The target was a putative PepSY-like beta-lactamase inhibitor from Coprobacter.

Target sequence: MKKMMMLMVFLASAVLAFSATKGSEKPIPFEKLPKMAQEFIHTHFKGVKVVKCEVESPWTQFDVRMANGYELEFDRAGNWTEIQKEKGGISSSILGVLPQRSYSYLQSNYSGVSVEKIERQKKGFKVSLNTQPEETEIHFSKDGRFLSKKVD

Starting nanobody, numbered sequentially along the chain: EVQLLESGGGLVQPGGSLRLSCAASGFIFQDFRMSWVRQAPGKGPEWVSGINYDGSKTRYADSVKGRFTISRDNSKNTLYLQMNSLRAEDTAVYYCARGGYMSKKKLMKYRGQGTLVTVSS

All structures and binding effects described here were computed predictions, not measurements.

## Variant 1: Lys106Tyr

Lys106, in the binder's CDR3, formed salt bridges with target Glu73 and Glu82. The predicted effect of Lys106Tyr on binding was negative. No reliable complex emerged, plausibly because neutral tyrosine could not balance the two carboxylates.

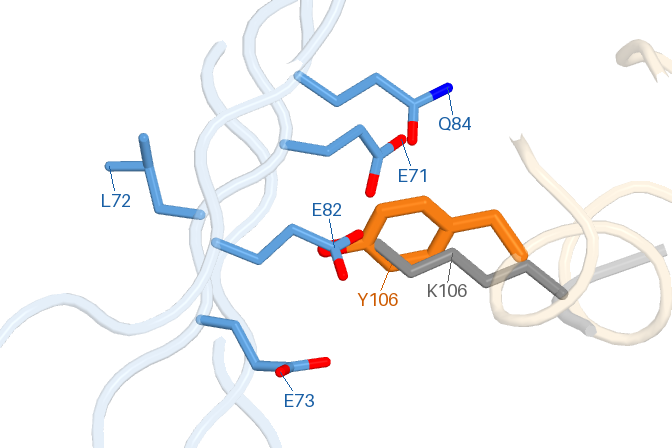
Lys106Tyr near target Glu73 and Glu82, with the old side chain gray, the new one orange and target residues blue. In every panel, a dashed line is a polar contact in that particular model; the text goes by what most predictions agree on, which may be fewer bonds.

## Variant 2: Arg59Tyr

Arg59, in CDR2, lay against target Asp152 and hydrogen-bonded to its backbone. Compared with the parent sequence, the best design so far, Arg59Tyr was predicted to reduce affinity. The binder's placement became uncertain, and tyrosine may have lacked arginine's flexible reach toward that backbone.

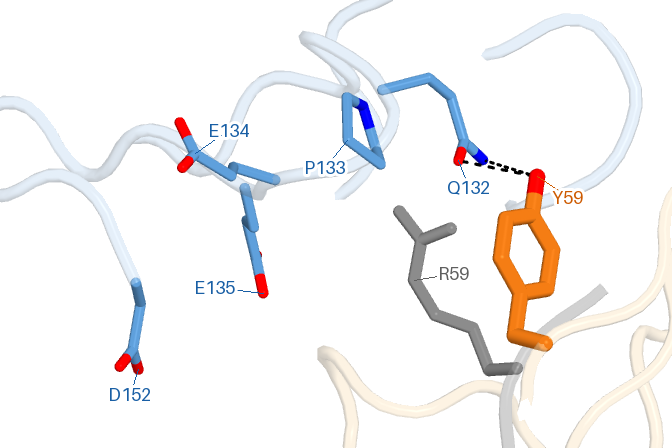
Arg59Tyr beside target Pro133, Glu135 and Asp152.

## Variant 3: Arg59Tyr+Met108Gly

The same replacement opposite target Asp152 was paired with glycine at CDR3 Met108, which had no stable target contact. The pair was flagged as probably looser in the model than the parent sequence. Again no dependable pose appeared, so glycine evidently did not compensate for losing arginine.

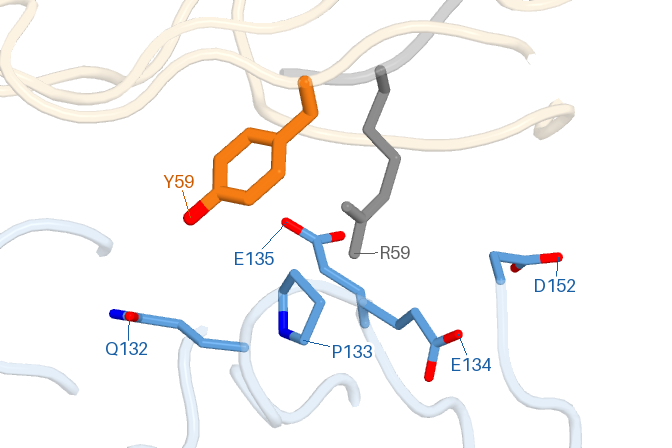
Arg59Tyr with target Gln132 through Glu135 and Asp152.

## Variant 4: Lys109Asp

CDR3 Lys109 formed salt bridges with target Glu25, Glu54 and Asp63. In predicted binding, Lys109Asp made the binder inferior to the parent sequence. Its contacts could not be assigned, but a carboxylate would probably be repelled by this acidic cluster.

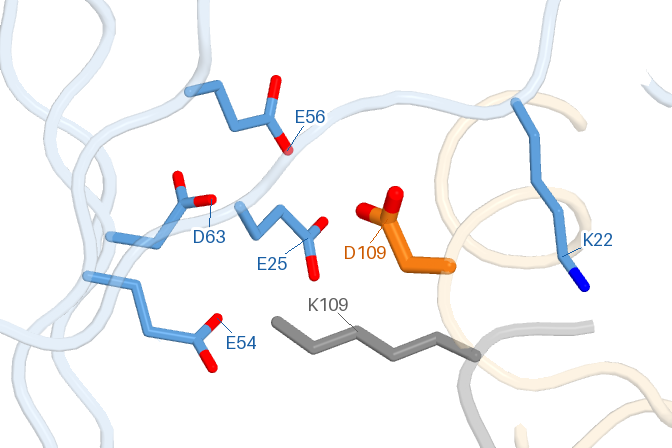
Lys109Asp among target Glu25, Glu54, Glu56 and Asp63.

## Variant 5: Arg33Ile+Arg98Lys

CDR1 Arg33 paired with target Glu116 and Glu135 and hydrogen-bonded to Asn130 and, through its backbone, Glu86. CDR3 Arg98 paired with target Glu71, close to the target's like-charged Arg65. The computed effect of the two replacements on binding was negative, and no trustworthy pose remained. Isoleucine's inability to form salt bridges was a likely cost, although neither replacement was tested alone.

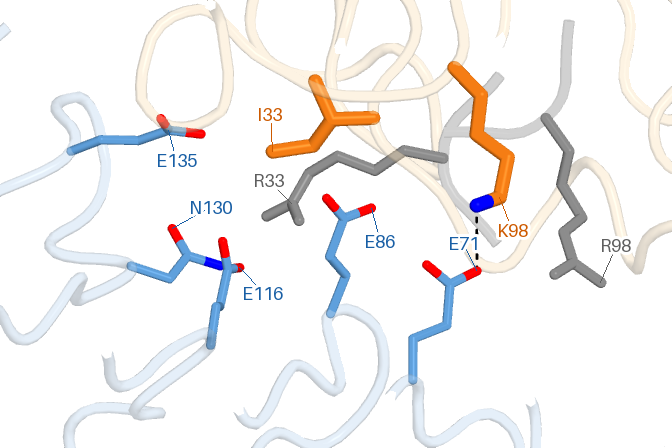
Arg33Ile+Arg98Lys with target Glu71, Glu86, Glu116 and Glu135.

## Variant 6: Phe32Leu

CDR1 Phe32 only grazed target Glu86. Phe32Leu was predicted to preserve the affinity of the parent sequence and was not carried forward. Leucine brushed target Glu71 and Glu86 in a shifted pose. Elsewhere, binder Lys57 and Tyr110 gained polar contacts while binder Glu1 and Arg33 lost some, changes that may have cancelled out.

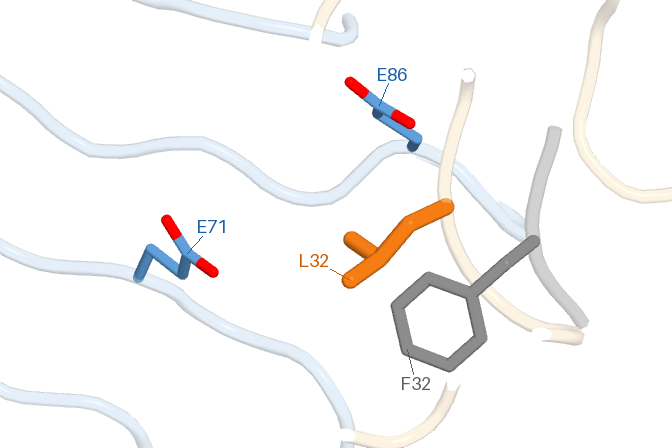
Phe32Leu near target Glu71 and Glu86.

## Variant 7: Arg98Leu+Met102Ser

In CDR3, Arg98 paired with target Glu71, while Met102 rested on target Glu135, Glu137 and Asp152, its backbone bonded to Lys117. The model marked this variant as probably looser than the parent sequence and could not place it reliably. Losing the charge, methionine's packing surface, or both could have been responsible.

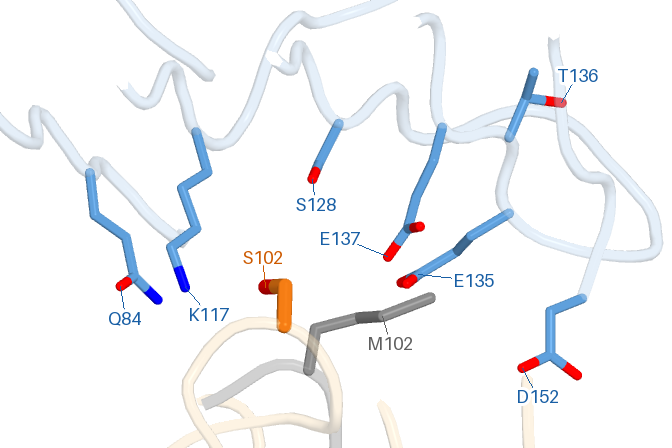
Met102Ser with target Lys117, Glu135, Glu137 and Asp152.

## Variant 8: Asn52Lys+Lys57Asn

In CDR2, Asn52 had no lasting target contact, while Lys57 lay on target Pro133 and hydrogen-bonded to its backbone. Exchanging the two side chains made the binder superior to the parent sequence in predicted binding, and both replacements were carried forward.

Lys52 hydrogen-bonded to target Asn130, Gln132 and the Thr131 backbone. Asn57 kept the bond to target Pro133 and added one to Gln132, while binder Arg33 gained a salt bridge with target Glu86. The exchange apparently put the long donor where reach was needed and the short one where an amide sufficed.

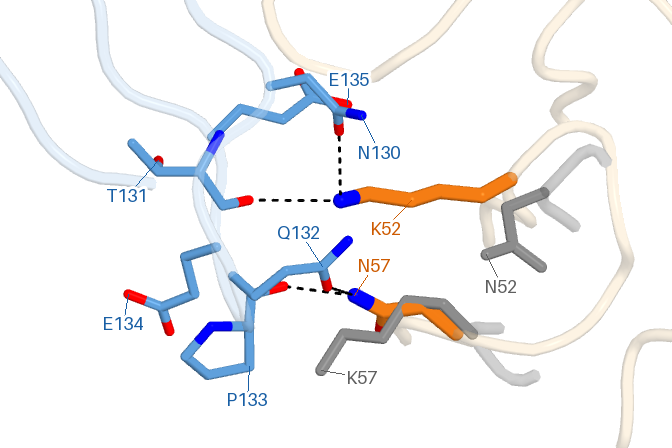
Asn52Lys+Lys57Asn along target Asn130 through Glu135.

## Variant 9: Asp31Glu+Met108Arg

CDR1 Asp31 rested against target Lys87, and CDR3 Met108 still lacked a regular partner. The predicted effect of Asp31Glu+Met108Arg on binding was positive, and this variant became the parent sequence.

Glu31 stayed against target Lys87, while Arg108 only skimmed target Phe18, Thr21 and Lys22. Binder Arg33, Pro45 and Leu116 gained packing against target Glu86, Phe18 and Leu11, respectively, although CDR2 lost some hydrogen bonds. Contacts at the replaced positions did not clearly explain the gain.

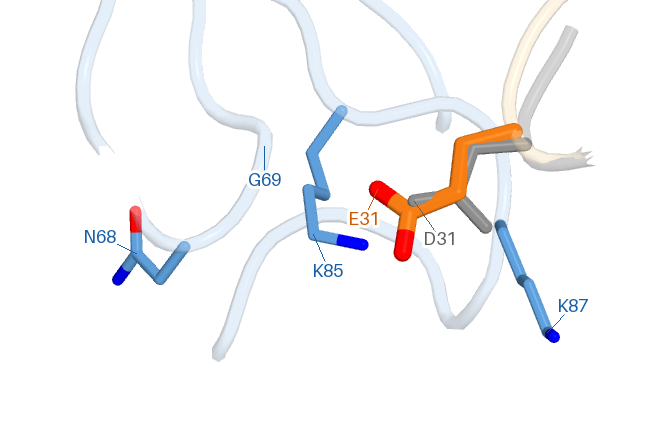
Asp31Glu near target Gly69, Lys85 and Lys87.

## Variant 10: Ser103Asp

In the parent sequence, CDR3 Ser103 made only glancing contact with target Lys117. Ser103Asp was predicted to enhance affinity and was carried forward. Aspartate formed a salt bridge with that lysine, which presumably outweighed the hydrogen bonds lost by binder Asn57 and Lys106. Even on this largely acidic surface, a negative charge could suit a spot facing a basic residue.

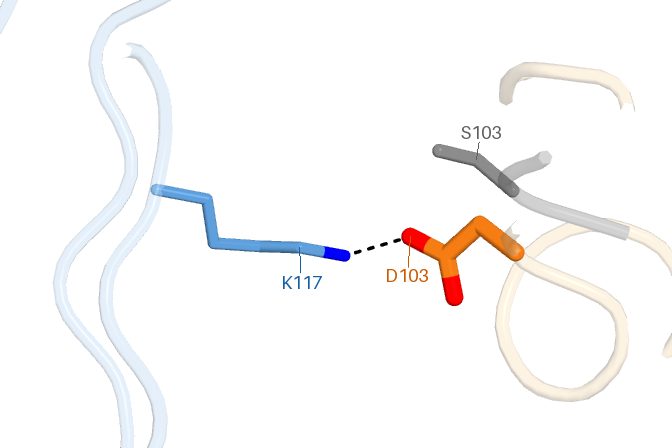
Ser103Asp beside target Lys117.

## Variant 11: Phe32Tyr+Tyr53Ala

Binder Phe32 now lay against target Glu71, and CDR2 Tyr53 covered target Glu86 and Lys87. The prediction flagged this pair as probably much looser than the parent sequence. Tyr32 made only faint contacts, Ala53 had no stable partner, and binder Glu31 and Lys109 each lost a salt bridge. Removing the ring at position 53 plausibly cost packing, though the added hydroxyl at 32 may also have interfered.

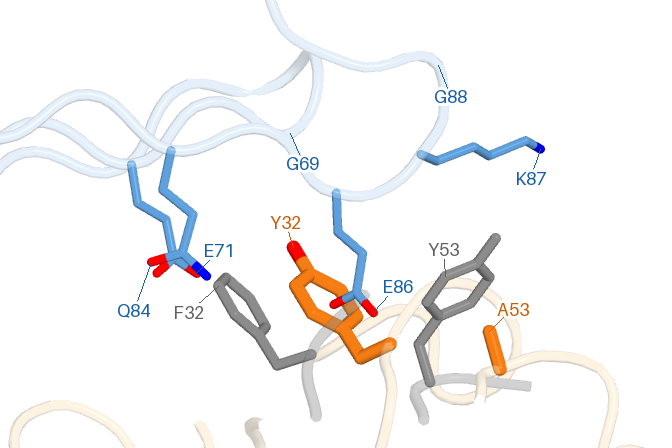
Phe32Tyr+Tyr53Ala with target Glu71, Glu86 and Lys87.

## Variant 12: Lys52Asn+Met102Phe

Binder Lys52 hydrogen-bonded to target Asn130. Binder Met102 lay across target Glu135, Glu137, Lys150 and Asp152, with a backbone bond to Glu135. For binding, these replacements were expected to leave the binder inferior to the parent sequence.

Asn52 scarcely reached target Gln132. Phe102 spread onto target Thr136 and Val151 but lost the backbone bond. Broader packing apparently did not repay the missing hydrogen bonds.

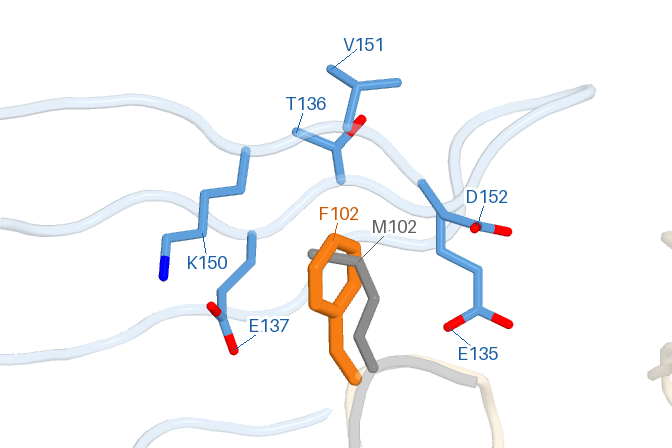
Met102Phe with target Glu135 through Glu137 and Lys150 through Asp152.

## Variant 13: Tyr53Asp+Asn57Trp

In CDR2, Tyr53 leaned on target Glu86 and Lys87, while Asn57 met target Gln132 and Pro133, bonding to the latter's backbone. The modelled effect of the pair on binding was strongly negative.

Asp53 hardly touched target Lys87, Trp57 kept the packing without the hydrogen bond, and binder Lys52 let go of target Asn130. Besides these losses, placing an acid near target Glu86 may have added repulsion.

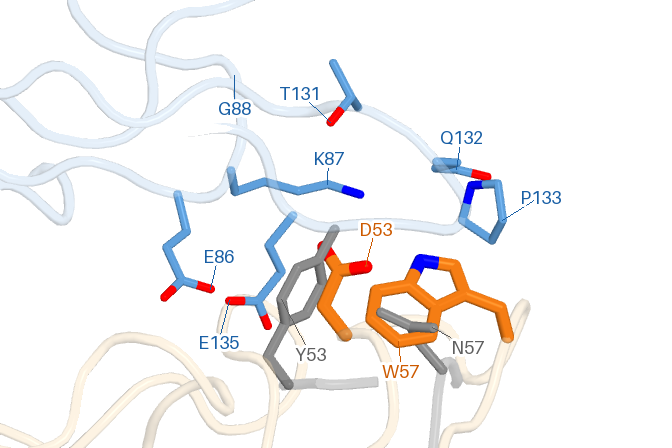
Tyr53Asp+Asn57Trp near target Glu86, Lys87, Gln132 and Pro133.

## Variant 14: Arg59Leu

Binder Arg59 still hydrogen-bonded to the backbone of target Asp152. Relative to the parent sequence, Arg59Leu was predicted to lower affinity. Leucine merely brushed target Pro133 and Glu135, and binder Met102 lost its packing against that glutamate. Together with the tyrosine variants, this suggested that position 59 needed a long, positively charged donor.

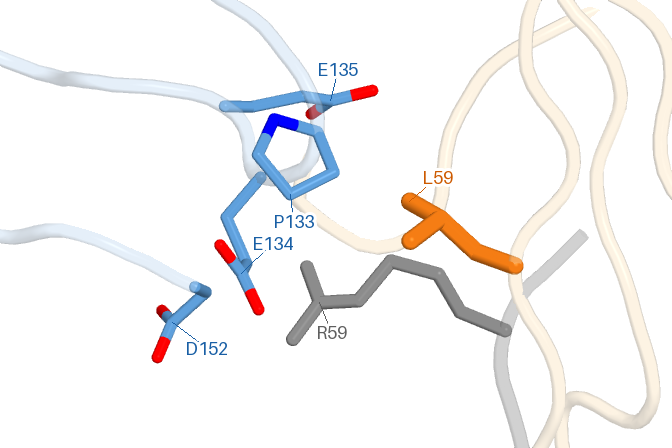
Arg59Leu beside target Pro133, Glu135 and Asp152.

## Variant 15: Tyr53Trp+Lys109Asn

Binder Tyr53 sat on target Glu86 and Lys87, and binder Lys109 paired with target Glu25, Glu56 and Asp63. This variant was flagged in the model as probably far looser than the parent sequence.

In a shifted pose, Trp53 kept both partners and added target Glu116, whereas Asn109 only rested on target Lys22. The lost salt bridges were the likelier cause, in line with Lys109Asp, though a cost from tryptophan could not be excluded.

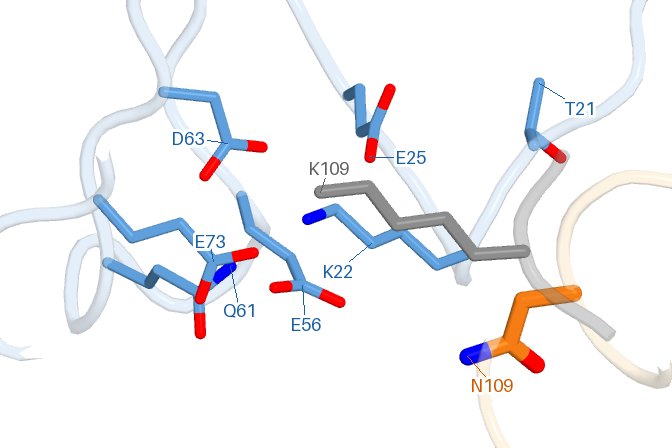
Lys109Asn among target Lys22, Glu25, Glu56 and Asp63.

## Variant 16: Lys52Asn+Asp103Ser

Binder Lys52 bonded to target Asn130, and binder Asp103 paired with target Lys117. Restoring both starting residues made the binder far inferior to the parent sequence in computed binding. Neither Asn52 nor Ser103 held a steady contact, the pose moved, and binder Asn57 lost its bond to target Pro133. The two charged side chains may have helped hold CDR2 and CDR3 in register.

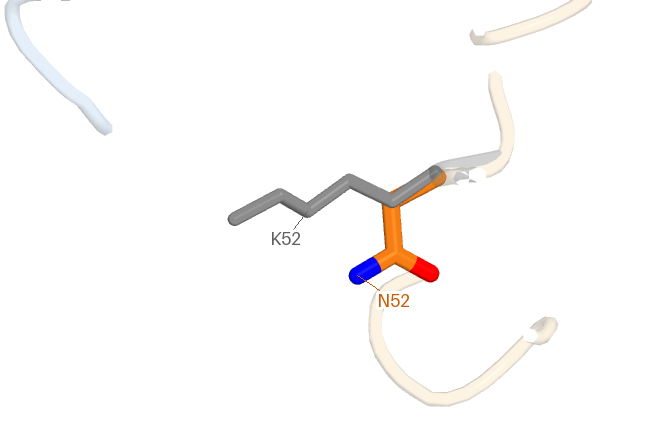
Lys52Asn, with the old binder laid onto the new pose and no target residue near enough to draw.

## Variant 17: Glu31Asp+Tyr110Leu

Binder Glu31 formed a salt bridge with target Lys85 and lay against Lys87, while CDR3 Tyr110 grazed target Glu71. The expected effect of the pair on binding was negative. Asp31 paired with target Lys87 instead, and Leu110 had no consistent contact. Glutamate's longer reach may have mattered, but this was not separated from the loss of tyrosine.

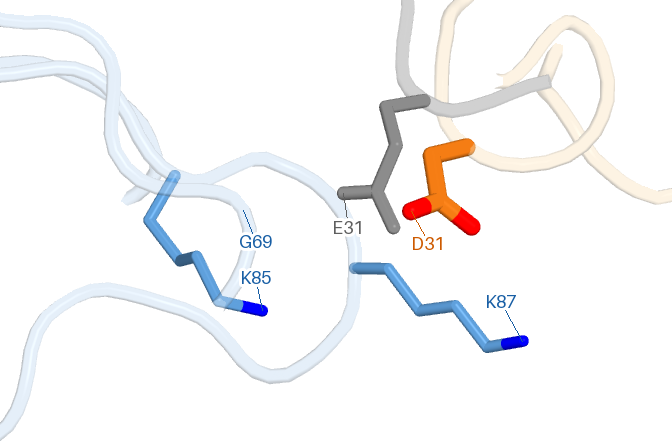
Glu31Asp near target Gly69, Lys85 and Lys87.

## Variant 18: Asp103Asn

Binder Asp103, the salt-bridge partner of target Lys117, was replaced with its neutral amide counterpart. Asp103Asn was predicted to reduce affinity compared with the parent sequence. Asparagine still hydrogen-bonded to the lysine, though the pose shifted. Because the two side chains were similar in size, the result pointed to the charge itself.

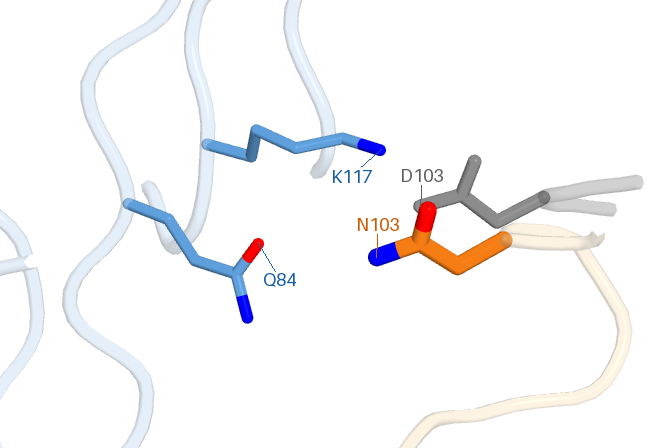
Asp103Asn with target Gln84 and Lys117.

## The resulting design

The best design overall was variant 10, carrying Asp31Glu+Asn52Lys+Lys57Asn+Ser103Asp+Met108Arg. It was predicted to bind far better than the starting nanobody, with a confidently modelled interface.

Final sequence: EVQLLESGGGLVQPGGSLRLSCAASGFIFQEFRMSWVRQAPGKGPEWVSGIKYDGSNTRYADSVKGRFTISRDNSKNTLYLQMNSLRAEDTAVYYCARGGYMDKKKLRKYRGQGTLVTVSS

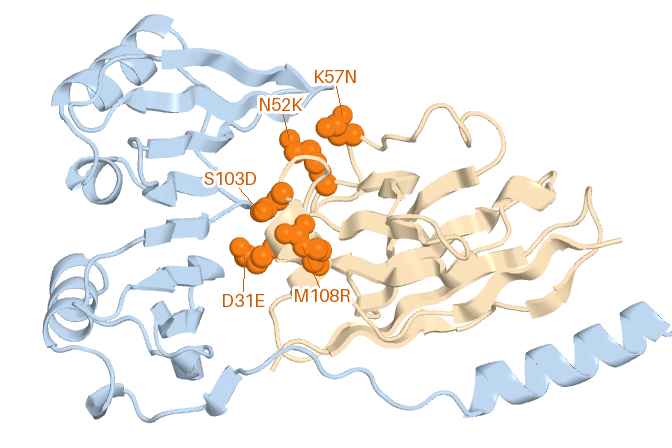
The whole final complex, with the target pale blue, the binder pale orange and side chains that differ from the start as orange spheres.

## What the predictions favored

The predictions favored basic binder residues facing the target's acidic patches: Arg33 at Glu86, Glu116 and Glu135; Arg98 at Glu71; Lys106 at Glu73 and Glu82; and Lys109 at Glu25, Glu56 and Asp63. Acids were preferred opposite target lysines, most clearly binder Asp103 at Lys117 and more tentatively binder Glu31 at Lys85.

In CDR2, they favored hydrogen-bond donors of suitable length, with Lys52 and Asn57 along the target loop from Asn130 to Pro133 and Arg59 reaching the backbone of target Asp152. Packing came from the binder's aromatic Tyr53 and flexible Met102, while position 32 tolerated leucine in the starting design. The preferences at binder positions 31, 33, 52, 53, 57, 98 and 102 rested on paired replacements and were less certain.

The changes to avoid, by these predictions, were removing or reversing the charges at binder positions 59, 103, 106 and 109, shrinking Tyr53, and trading hydrogen bonds for aromatic bulk at 57 or 102.